A binder for this site on a DUF2513 domain-containing protein from Pseudomonadota faced a mixed chemical problem. The target's helices exposed tryptophan, leucine and methionine among charged side chains, while the neighbouring loops offered acidic groups and backbone atoms able to form hydrogen bonds. Covering nonpolar surface is generally favourable, but pulling a polar group out of water is costly unless it finds a new partner.

The target sequence was: MDNIDFFNRLTLTVFENLYSSFPTPVDVDVKKLAMDVIPQDAELDETWNSLQAAEDAIDFLAQEGFLTHKGTYLEGGTYMQARLTLKGLAILGSPASLDEKRTLIDGIRSALSGGAKGVGSELVKQLTQKAFAAAVAAGPALIAQLTK

The starting design, a helical minibinder of 90 residues, was: SEKLRKQSKKFMKNLPDADVILEIIDKPIKYHKNEIEKLKNSEDPDSEENVKKIEKHERILKSYLEAKPVAEELKKELEEEEAEKEKKNN

This is the structural model for those sequences.
């Protein structure tokens, strides 16, 4: 599994987890979520590298404004009181396309229903790209709508 | 295998609890054992392709089996630390 495919699958899993608990902040055991993404046939070194990268993925999503958290426990691997930001919530709750009733989060939940490992790489890529493209494009428009 | 042991200890120190350590090690062990059994019971277990698949699974399984005692040692240390913390707080 390449690093981008791992990141995309982990991102969708995290988004679904936090959307389901919103507005309640929850502790996120990132290494446990990563084990749902790591291939069953992964070599030991590959497994360790992916668990290391899982923390970097959460840090990136927080830096890009999708979620907040209050840090990690001293042991690491669990992010305290994680919750979607208004930006993250609005993006995931928006329609997947202009003329579609289904939201992006509905598509993510449907894709993940058989587990994060079983989703095709192209669908995972498309869903993740839609979320990030919406974040880039929709920020100013969402603010304008809220302030009219 | 000293390199493998050192690397395993480094990553396991950052795990949040003993149950996560078990999942990281025991799930792959179970998976590879099951895959080897399936291949040995397949229609053509001695084909060059299936022999190579069995050998790959056996190599990976060995790595996880070598890491398991390290994981069990760290789990025991984590549990002892939690027990002392409980006594101190009570």
């Amino acid at each position: 599994m390449d690093n981008i495919d791992f990141f995309n699958r982990l991102t969708l899993t995290v988004f679904e987890n936090l959307y389901s608990s919103f507005p309640t902040p929850v502790d996120v055991d990132v290494k446990k979520l990563a084990m749902d993404v790591i291939p069953q046939d992964a070599e030991l070194d590959e497994t360790w590298n992916s668990l290391q990268a899982a923390e970097d993925a959460i840090d990136f999503l927080a830096q890009e404004g999708f979620l907040t958290h209050k840090g990690t426990y001293l042991e690491g691997g669990t992010y305290m009181q994680a919750r979607l930001t208004l930006k993250g919530l609005a993006i995931l709750g928006s329609p997947a396309s202009l003329d579609e009733k289904r939201t992006l989060i509905d598509g993510i939940r449907s894709a993940l229903s058989g587990g994060a490992k079983g989703v095709g790489s192209e669908l995972v890529k498309q869903l993740t790209q839609k979320a990030f493209a919406a974040a880039v494009a929709a920020g100013p428009a969402l603010i304008a709508q809220l302030t009219k | 295998s000293e390199k493998l042991r050192k690397q395993s200890k480094k990553f396991m120190k950052n795990l949040p609890d003993a149950d996560v350590i078990l999942e990281i090690i025991d799930k792959p062990i179970k998976y590879h054992k099951n895959e080897i059994e399936k291949l040995k019971n397949s229609e053509d277990p001695d084909s060059e392709e299936n022999v190579k698949k069995i050998e790959k699974h056996e190599r990976i399984l060995k790595s996880y089996l070598e890491a398991k005692p390290v994981a069990e040692e760290l789990k025991k240390e984590l549990e002892e630390e939690e027990a002392e913390k409980e006594k101190k707080n009570n």

Every structure and outcome described here was predicted by computer, without experimental confirmation. Each candidate carried one swap in the binder and was compared with the best design so far, initially the starting design.

Tyr31Asp, the first candidate, was a poorer predicted binder. The tyrosine, in the binder's second helix, had rested against the target's loop residues Gln40 and Asp41. The variant could not be placed reliably on the target, so its contacts were unknown, but exchanging a broad ring for a small negative group beside Asp41 plausibly cost surface and added repulsion.

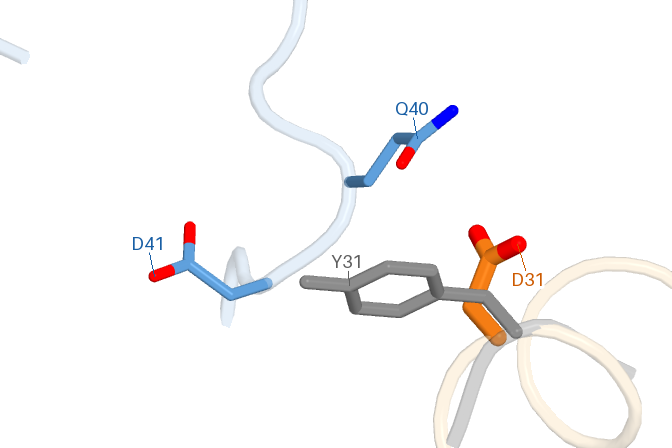
Tyr31Asp is overlaid on the earlier pose by target Gln40 and Asp41, with the old side chain gray, the new one orange and target residues blue. The close-ups each come from a single predicted structure, whose polar contacts are dashed; some don't hold up in repeat predictions, and the text doesn't count them.

Lys6Arg left predicted affinity essentially unchanged, and the starting design stayed. This first-helix lysine had no persistent partner on the target, and arginine preserved its charge. The variant's placement was uncertain, so no new interaction could be assigned.

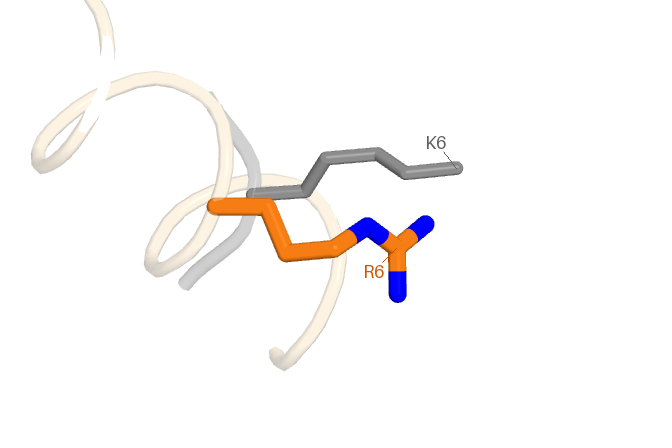
Lys6Arg is overlaid on the earlier pose, with no target residue close enough to draw.

His32Trp was expected to hurt binding. The histidine, in the second helix, had leaned on the target's Asp41. A bulkier, more hydrophobic ring may have suited that acidic loop less well, although the variant's position was too doubtful to show this.

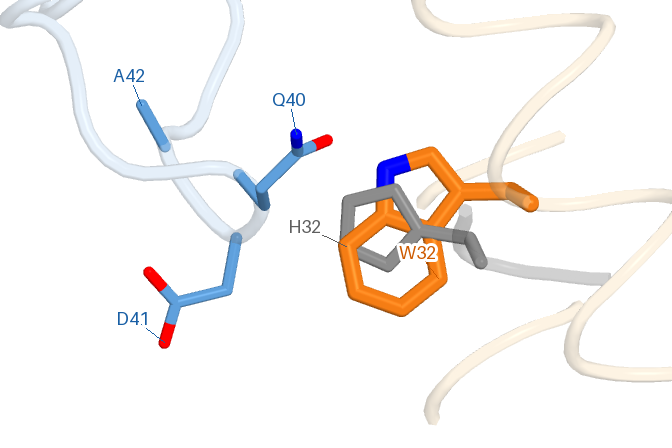
His32Trp is shown with target Gln40, Asp41 and Ala42.

With Ile24Pro, predicted affinity decreased. The isoleucine had projected from the second helix onto the target's Trp48 and Leu51, a natural hydrophobic match. No dependable arrangement emerged for the variant. Proline has less reach and cannot donate a backbone hydrogen bond, so it may have disturbed both the contact and the helix.

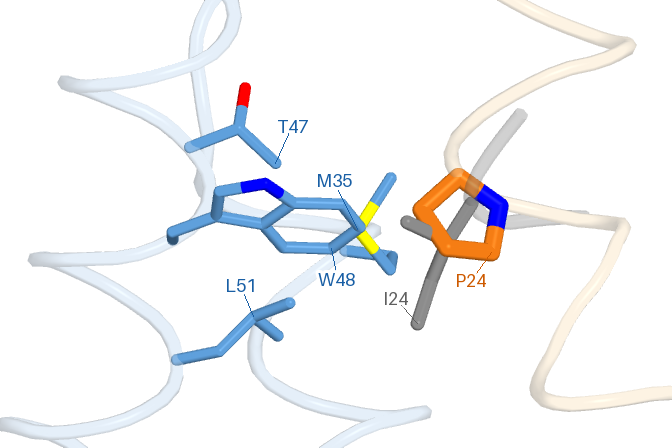
Ile24Pro is overlaid on the earlier pose among target Met35, Thr47, Trp48 and Leu51.

Tyr64Asn was inferior by the score. From the third helix, the tyrosine had lain against the target's Glu43 and Leu44 while hydrogen bonding to Thr47 and the backbone of Ala42. Asparagine can also form hydrogen bonds, but it probably lacked the length and ring surface to do both jobs. Its own contacts remained unresolved.

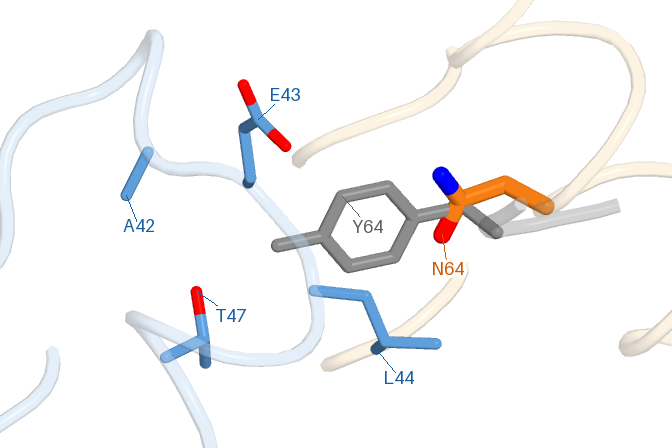
Tyr64Asn is overlaid on the earlier pose beside target Ala42, Glu43, Leu44 and Thr47.

Asn14Ser made no appreciable difference to predicted binding and was not kept. This binder loop residue had only grazed the target's Glu75, Gly76 and Gly77, so there may have been little to lose at this stage. Where the serine sat was uncertain.

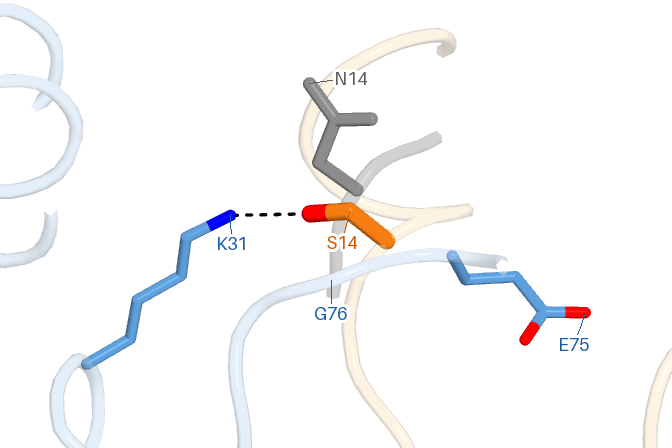
Asn14Ser is shown with target Lys31, Glu75 and Gly76.

Tyr31His came out level with the starting design by the score and was set aside. It too lacked a trustworthy placement, so continued contact with the target's Gln40 and Asp41 could not be confirmed. Still, histidine was tolerated where aspartate had not been, suggesting that a ring, or simply the absence of negative charge, mattered here.

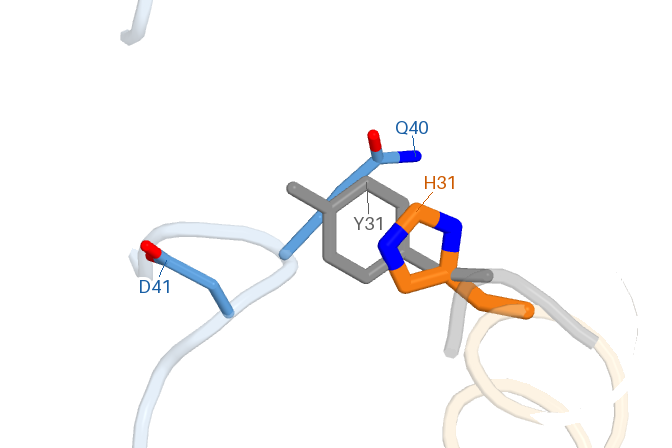
Tyr31His is shown with target Gln40 and Asp41.

Glu55Lys, in the binder's third helix, was expected neither to help nor to hurt. Neither side chain made lasting contact with the target, which probably explained why even a charge reversal went unnoticed. The starting design remained the reference.

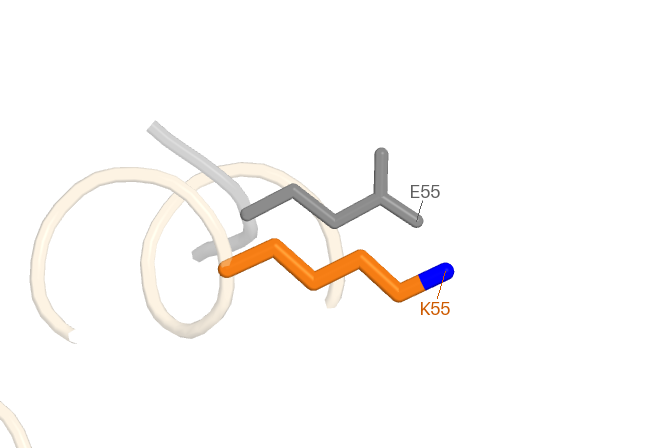
Glu55Lys is shown with no target residue near enough to draw.

Ile24Lys was predicted to weaken binding. The variant could not be positioned with confidence, but it replaced the hydrophobic partner of the target's Trp48 and Leu51 with a charged one. Unlike proline, lysine is comfortable in a helix, so this result pointed more directly to a need for nonpolar contact.

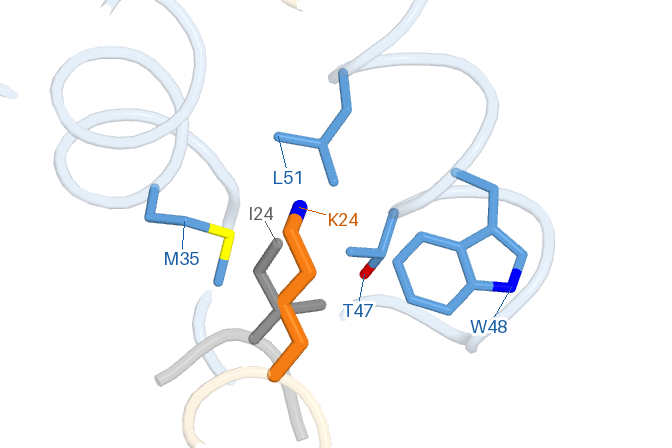
Lys24 from Ile24Lys is overlaid on the earlier pose near target Met35, Thr47, Trp48 and Leu51.

Leu4Val increased predicted affinity greatly and became the best design so far. The leucine, near the beginning of the first helix, had pressed against the target's Leu44, whereas the shorter valine only brushed it. The contacts did not explain so large a gain. Trimming the side chain might have let the neighbouring surfaces settle together more easily, but that was conjecture.

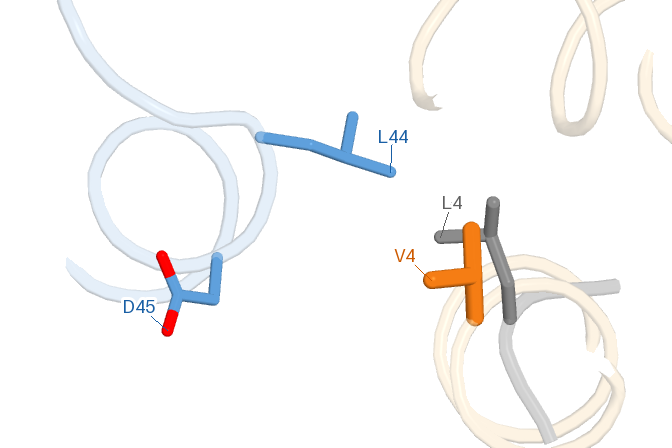
Leu4Val is shown with target Leu44 and Asp45.

Ser63Glu, made on the Val4 design, had about the same predicted affinity and was not adopted. Like the serine, this third-helix glutamate touched the target's Leu44, and it added a hydrogen bond to that residue's backbone. It also brought negative charge near the target's Glu43, while the binder's Phe11 lost contact with target Gln52. Gains and costs may have cancelled.

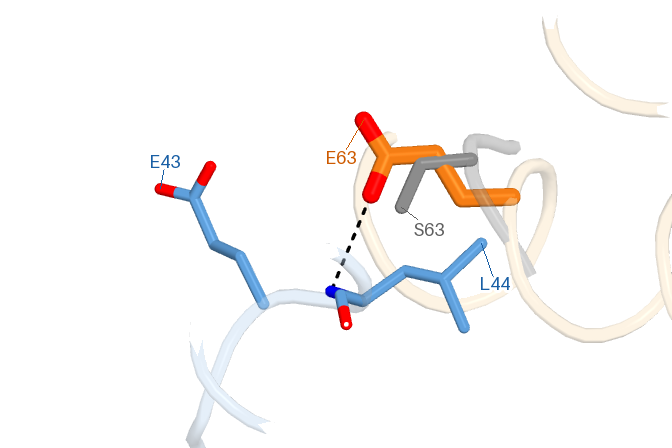
Ser63Glu is shown with target Glu43 and Leu44.

Pro16Lys gave a far better predicted binder and was carried forward with Val4. The proline, at the start of the second helix, had touched the target's Glu75. The lysine found no consistent partner in this candidate, but the whole binder shifted. Its Asp17 now lay against target Lys31 and formed a salt bridge with it, and its Lys10 hydrogen bonded to target Gln52. Meanwhile, binder Met12 and Ile24 left target Trp48, and binder Leu15 left target Lys31. The benefit therefore seemed indirect: removing proline's backbone constraint may have allowed a more favourable seating.

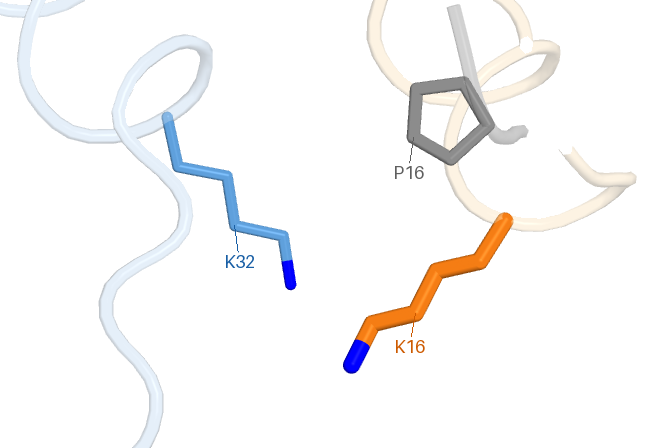
Pro16Lys is shown near target Lys32, with the old binder laid onto the new pose.

Ser8Trp sharply decreased predicted affinity relative to the Leu4Val + Pro16Lys design. The small first-helix serine had just reached the target's Trp48, and tryptophan lay against both Trp48 and Leu44. That looked attractive locally, but the binder's Glu23 and Lys27 lost contact with target Met35, and its Ala67 with target Leu44. The large ring may have acted as a wedge, adding contact in one place while prying the surfaces apart elsewhere.

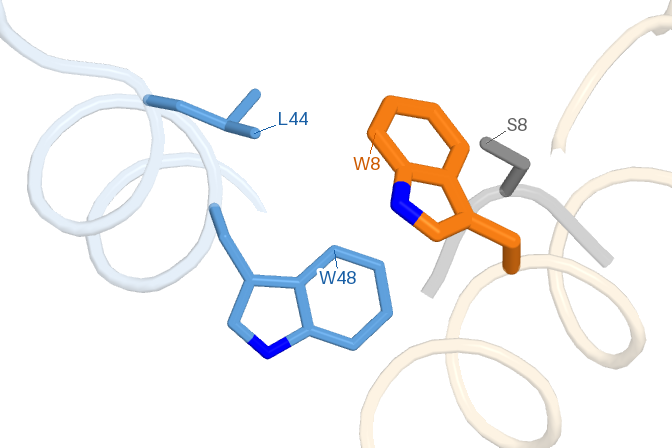
Ser8Trp is shown with target Leu44 and Trp48.

Asp17Leu was a poorer predicted binder than the best design so far. The aspartate, early in the second helix, had formed the salt bridge with target Lys31; leucine instead rested on target Gly76. Binder Glu23 and Lys27 also came away from target Met35. Nonpolar contact with a glycine was apparently a poor substitute for the charge pair.

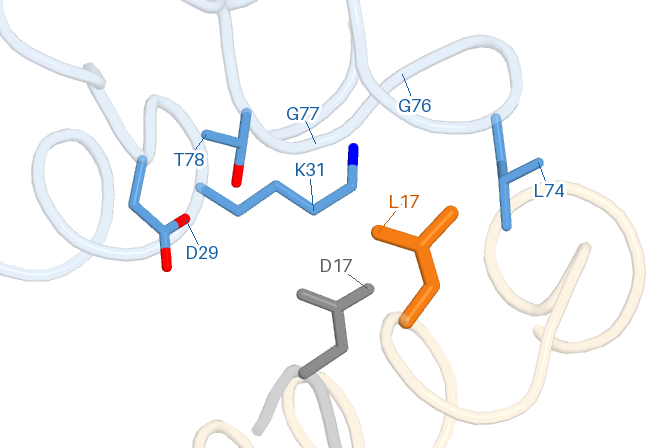
Asp17Leu is shown with target Asp29, Lys31, Leu74, Gly76, Gly77 and Thr78.

Ile24Met was expected to hurt binding. In the shifted arrangement, the isoleucine touched the target's Lys31, Met35 and Leu51. Methionine kept Met35 and Leu51 but not Lys31, and binder Lys27 lost its contact with Met35. Taken with the proline and lysine results, this suggested that hydrophobicity alone was insufficient and that isoleucine's compact, branched shape mattered too.

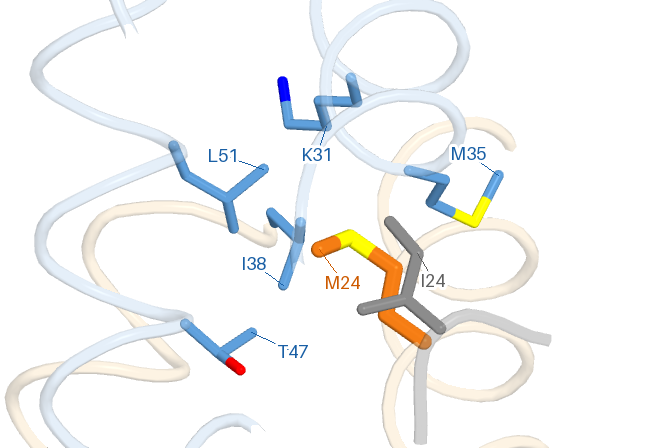
Ile24Met is shown with target Lys31, Met35, Ile38, Thr47 and Leu51.

Phe11Gln was superior by the score and joined Val4 and Lys16 in the best design so far. The first-helix phenylalanine had covered the target's Trp48, Leu51 and Gln52. Glutamine kept Trp48 and Leu51, gave up Gln52, and both touched and hydrogen bonded to target Lys31. In the adjoining binder loop, Lys13 reached target Gly76, and Asn14 settled against target Tyr73 and hydrogen bonded to its backbone, although binder Lys10 lost its bond to Gln52. Glutamine plausibly suited this border between nonpolar and charged surface because it offers a short carbon chain with a polar tip.

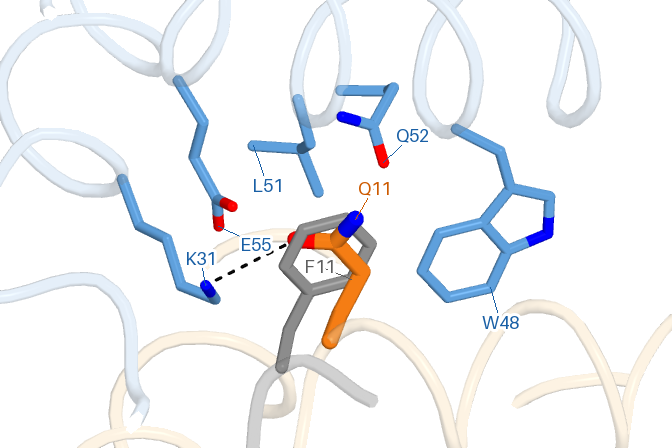
Phe11Gln is shown with target Lys31, Trp48, Leu51, Gln52 and Glu55.

Ile21Leu was predicted to weaken binding. The second-helix isoleucine had spanned the target's Lys31 and Trp48, but leucine touched only Trp48. Binder Lys10 regained its hydrogen bond to target Gln52, yet binder Lys13 and Asp17 left target Gly76, and binder Asn14 lost its bond to the Tyr73 backbone. Merely moving a branch along the side chain seemed enough to loosen the hold on that target loop.

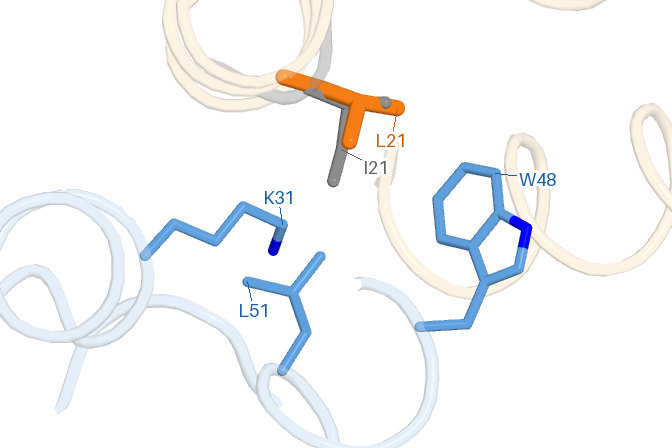
Ile21Leu is shown with target Lys31, Trp48 and Leu51.

With Ala67Glu, predicted affinity held roughly steady, and the swap was not retained. The third-helix alanine had touched the target's Leu44, and the longer glutamate reached Trp48 as well. However, the salt bridge between binder Lys3 and target Asp45 disappeared, perhaps offsetting the extra contact.

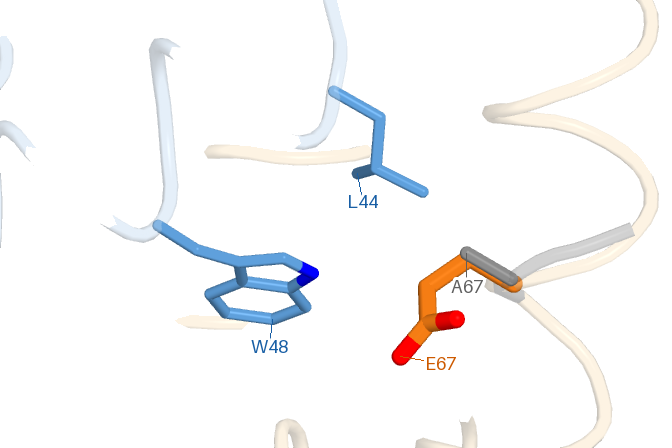
Ala67Glu is shown with target Leu44 and Trp48.

The best design overall was Leu4Val + Phe11Gln + Pro16Lys, a far better predicted binder than the start, with a confidently modelled interface. In that model, binder Lys16 did have partners, forming a salt bridge with target Asp29 and a hydrogen bond with target Thr78. Its sequence was: SEKVRKQSKKQMKNLKDADVILEIIDKPIKYHKNEIEKLKNSEDPDSEENVKKIEKHERILKSYLEAKPVAEELKKELEEEEAEKEKKNN

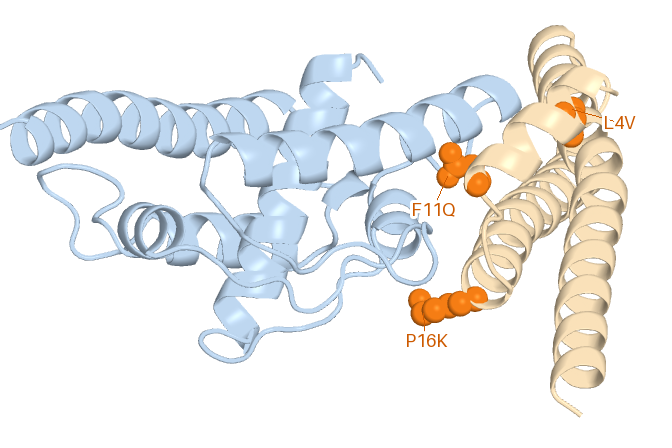
The final complex is shown with the target pale blue, the binder pale orange and the side chains that differ from the start as orange spheres.

The predictions favoured a binder that met the target's Lys31 with both shape and polarity. Binder Asp17 supplied a negative charge and Gln11 a hydrogen bond, while Ile21 and Ile24 lay against the lysine and extended the contact to target Trp48, Met35 and Leu51. Isoleucine was preferred to every alternative tried at those positions. Nearby, binder Lys13, Asn14, Lys16 and Asp17 engaged the target loop from Tyr73 to Thr78. Lysine was strongly favoured over proline at position 16, possibly for backbone reasons.

Around the target's stretch from Gln40 to Thr47, the predictions favoured keeping binder Tyr64 for its ring and hydrogen bonds, tyrosine or histidine at 31, and histidine rather than tryptophan at 32. Binder Lys3 and Arg59 paired with target Asp45 and Glu43, though neither was swapped. The first helix did better with modest side chains facing target Leu44 and Trp48, namely valine at 4 and serine at 8. The changes to avoid were a bulky ring at binder position 8, negative charge at 31, loss of the acid at 17, a short amide at 64, and proline, charge or altered shape at 24. Added local contact brought no predicted benefit when the rest of the interface gave way to accommodate it.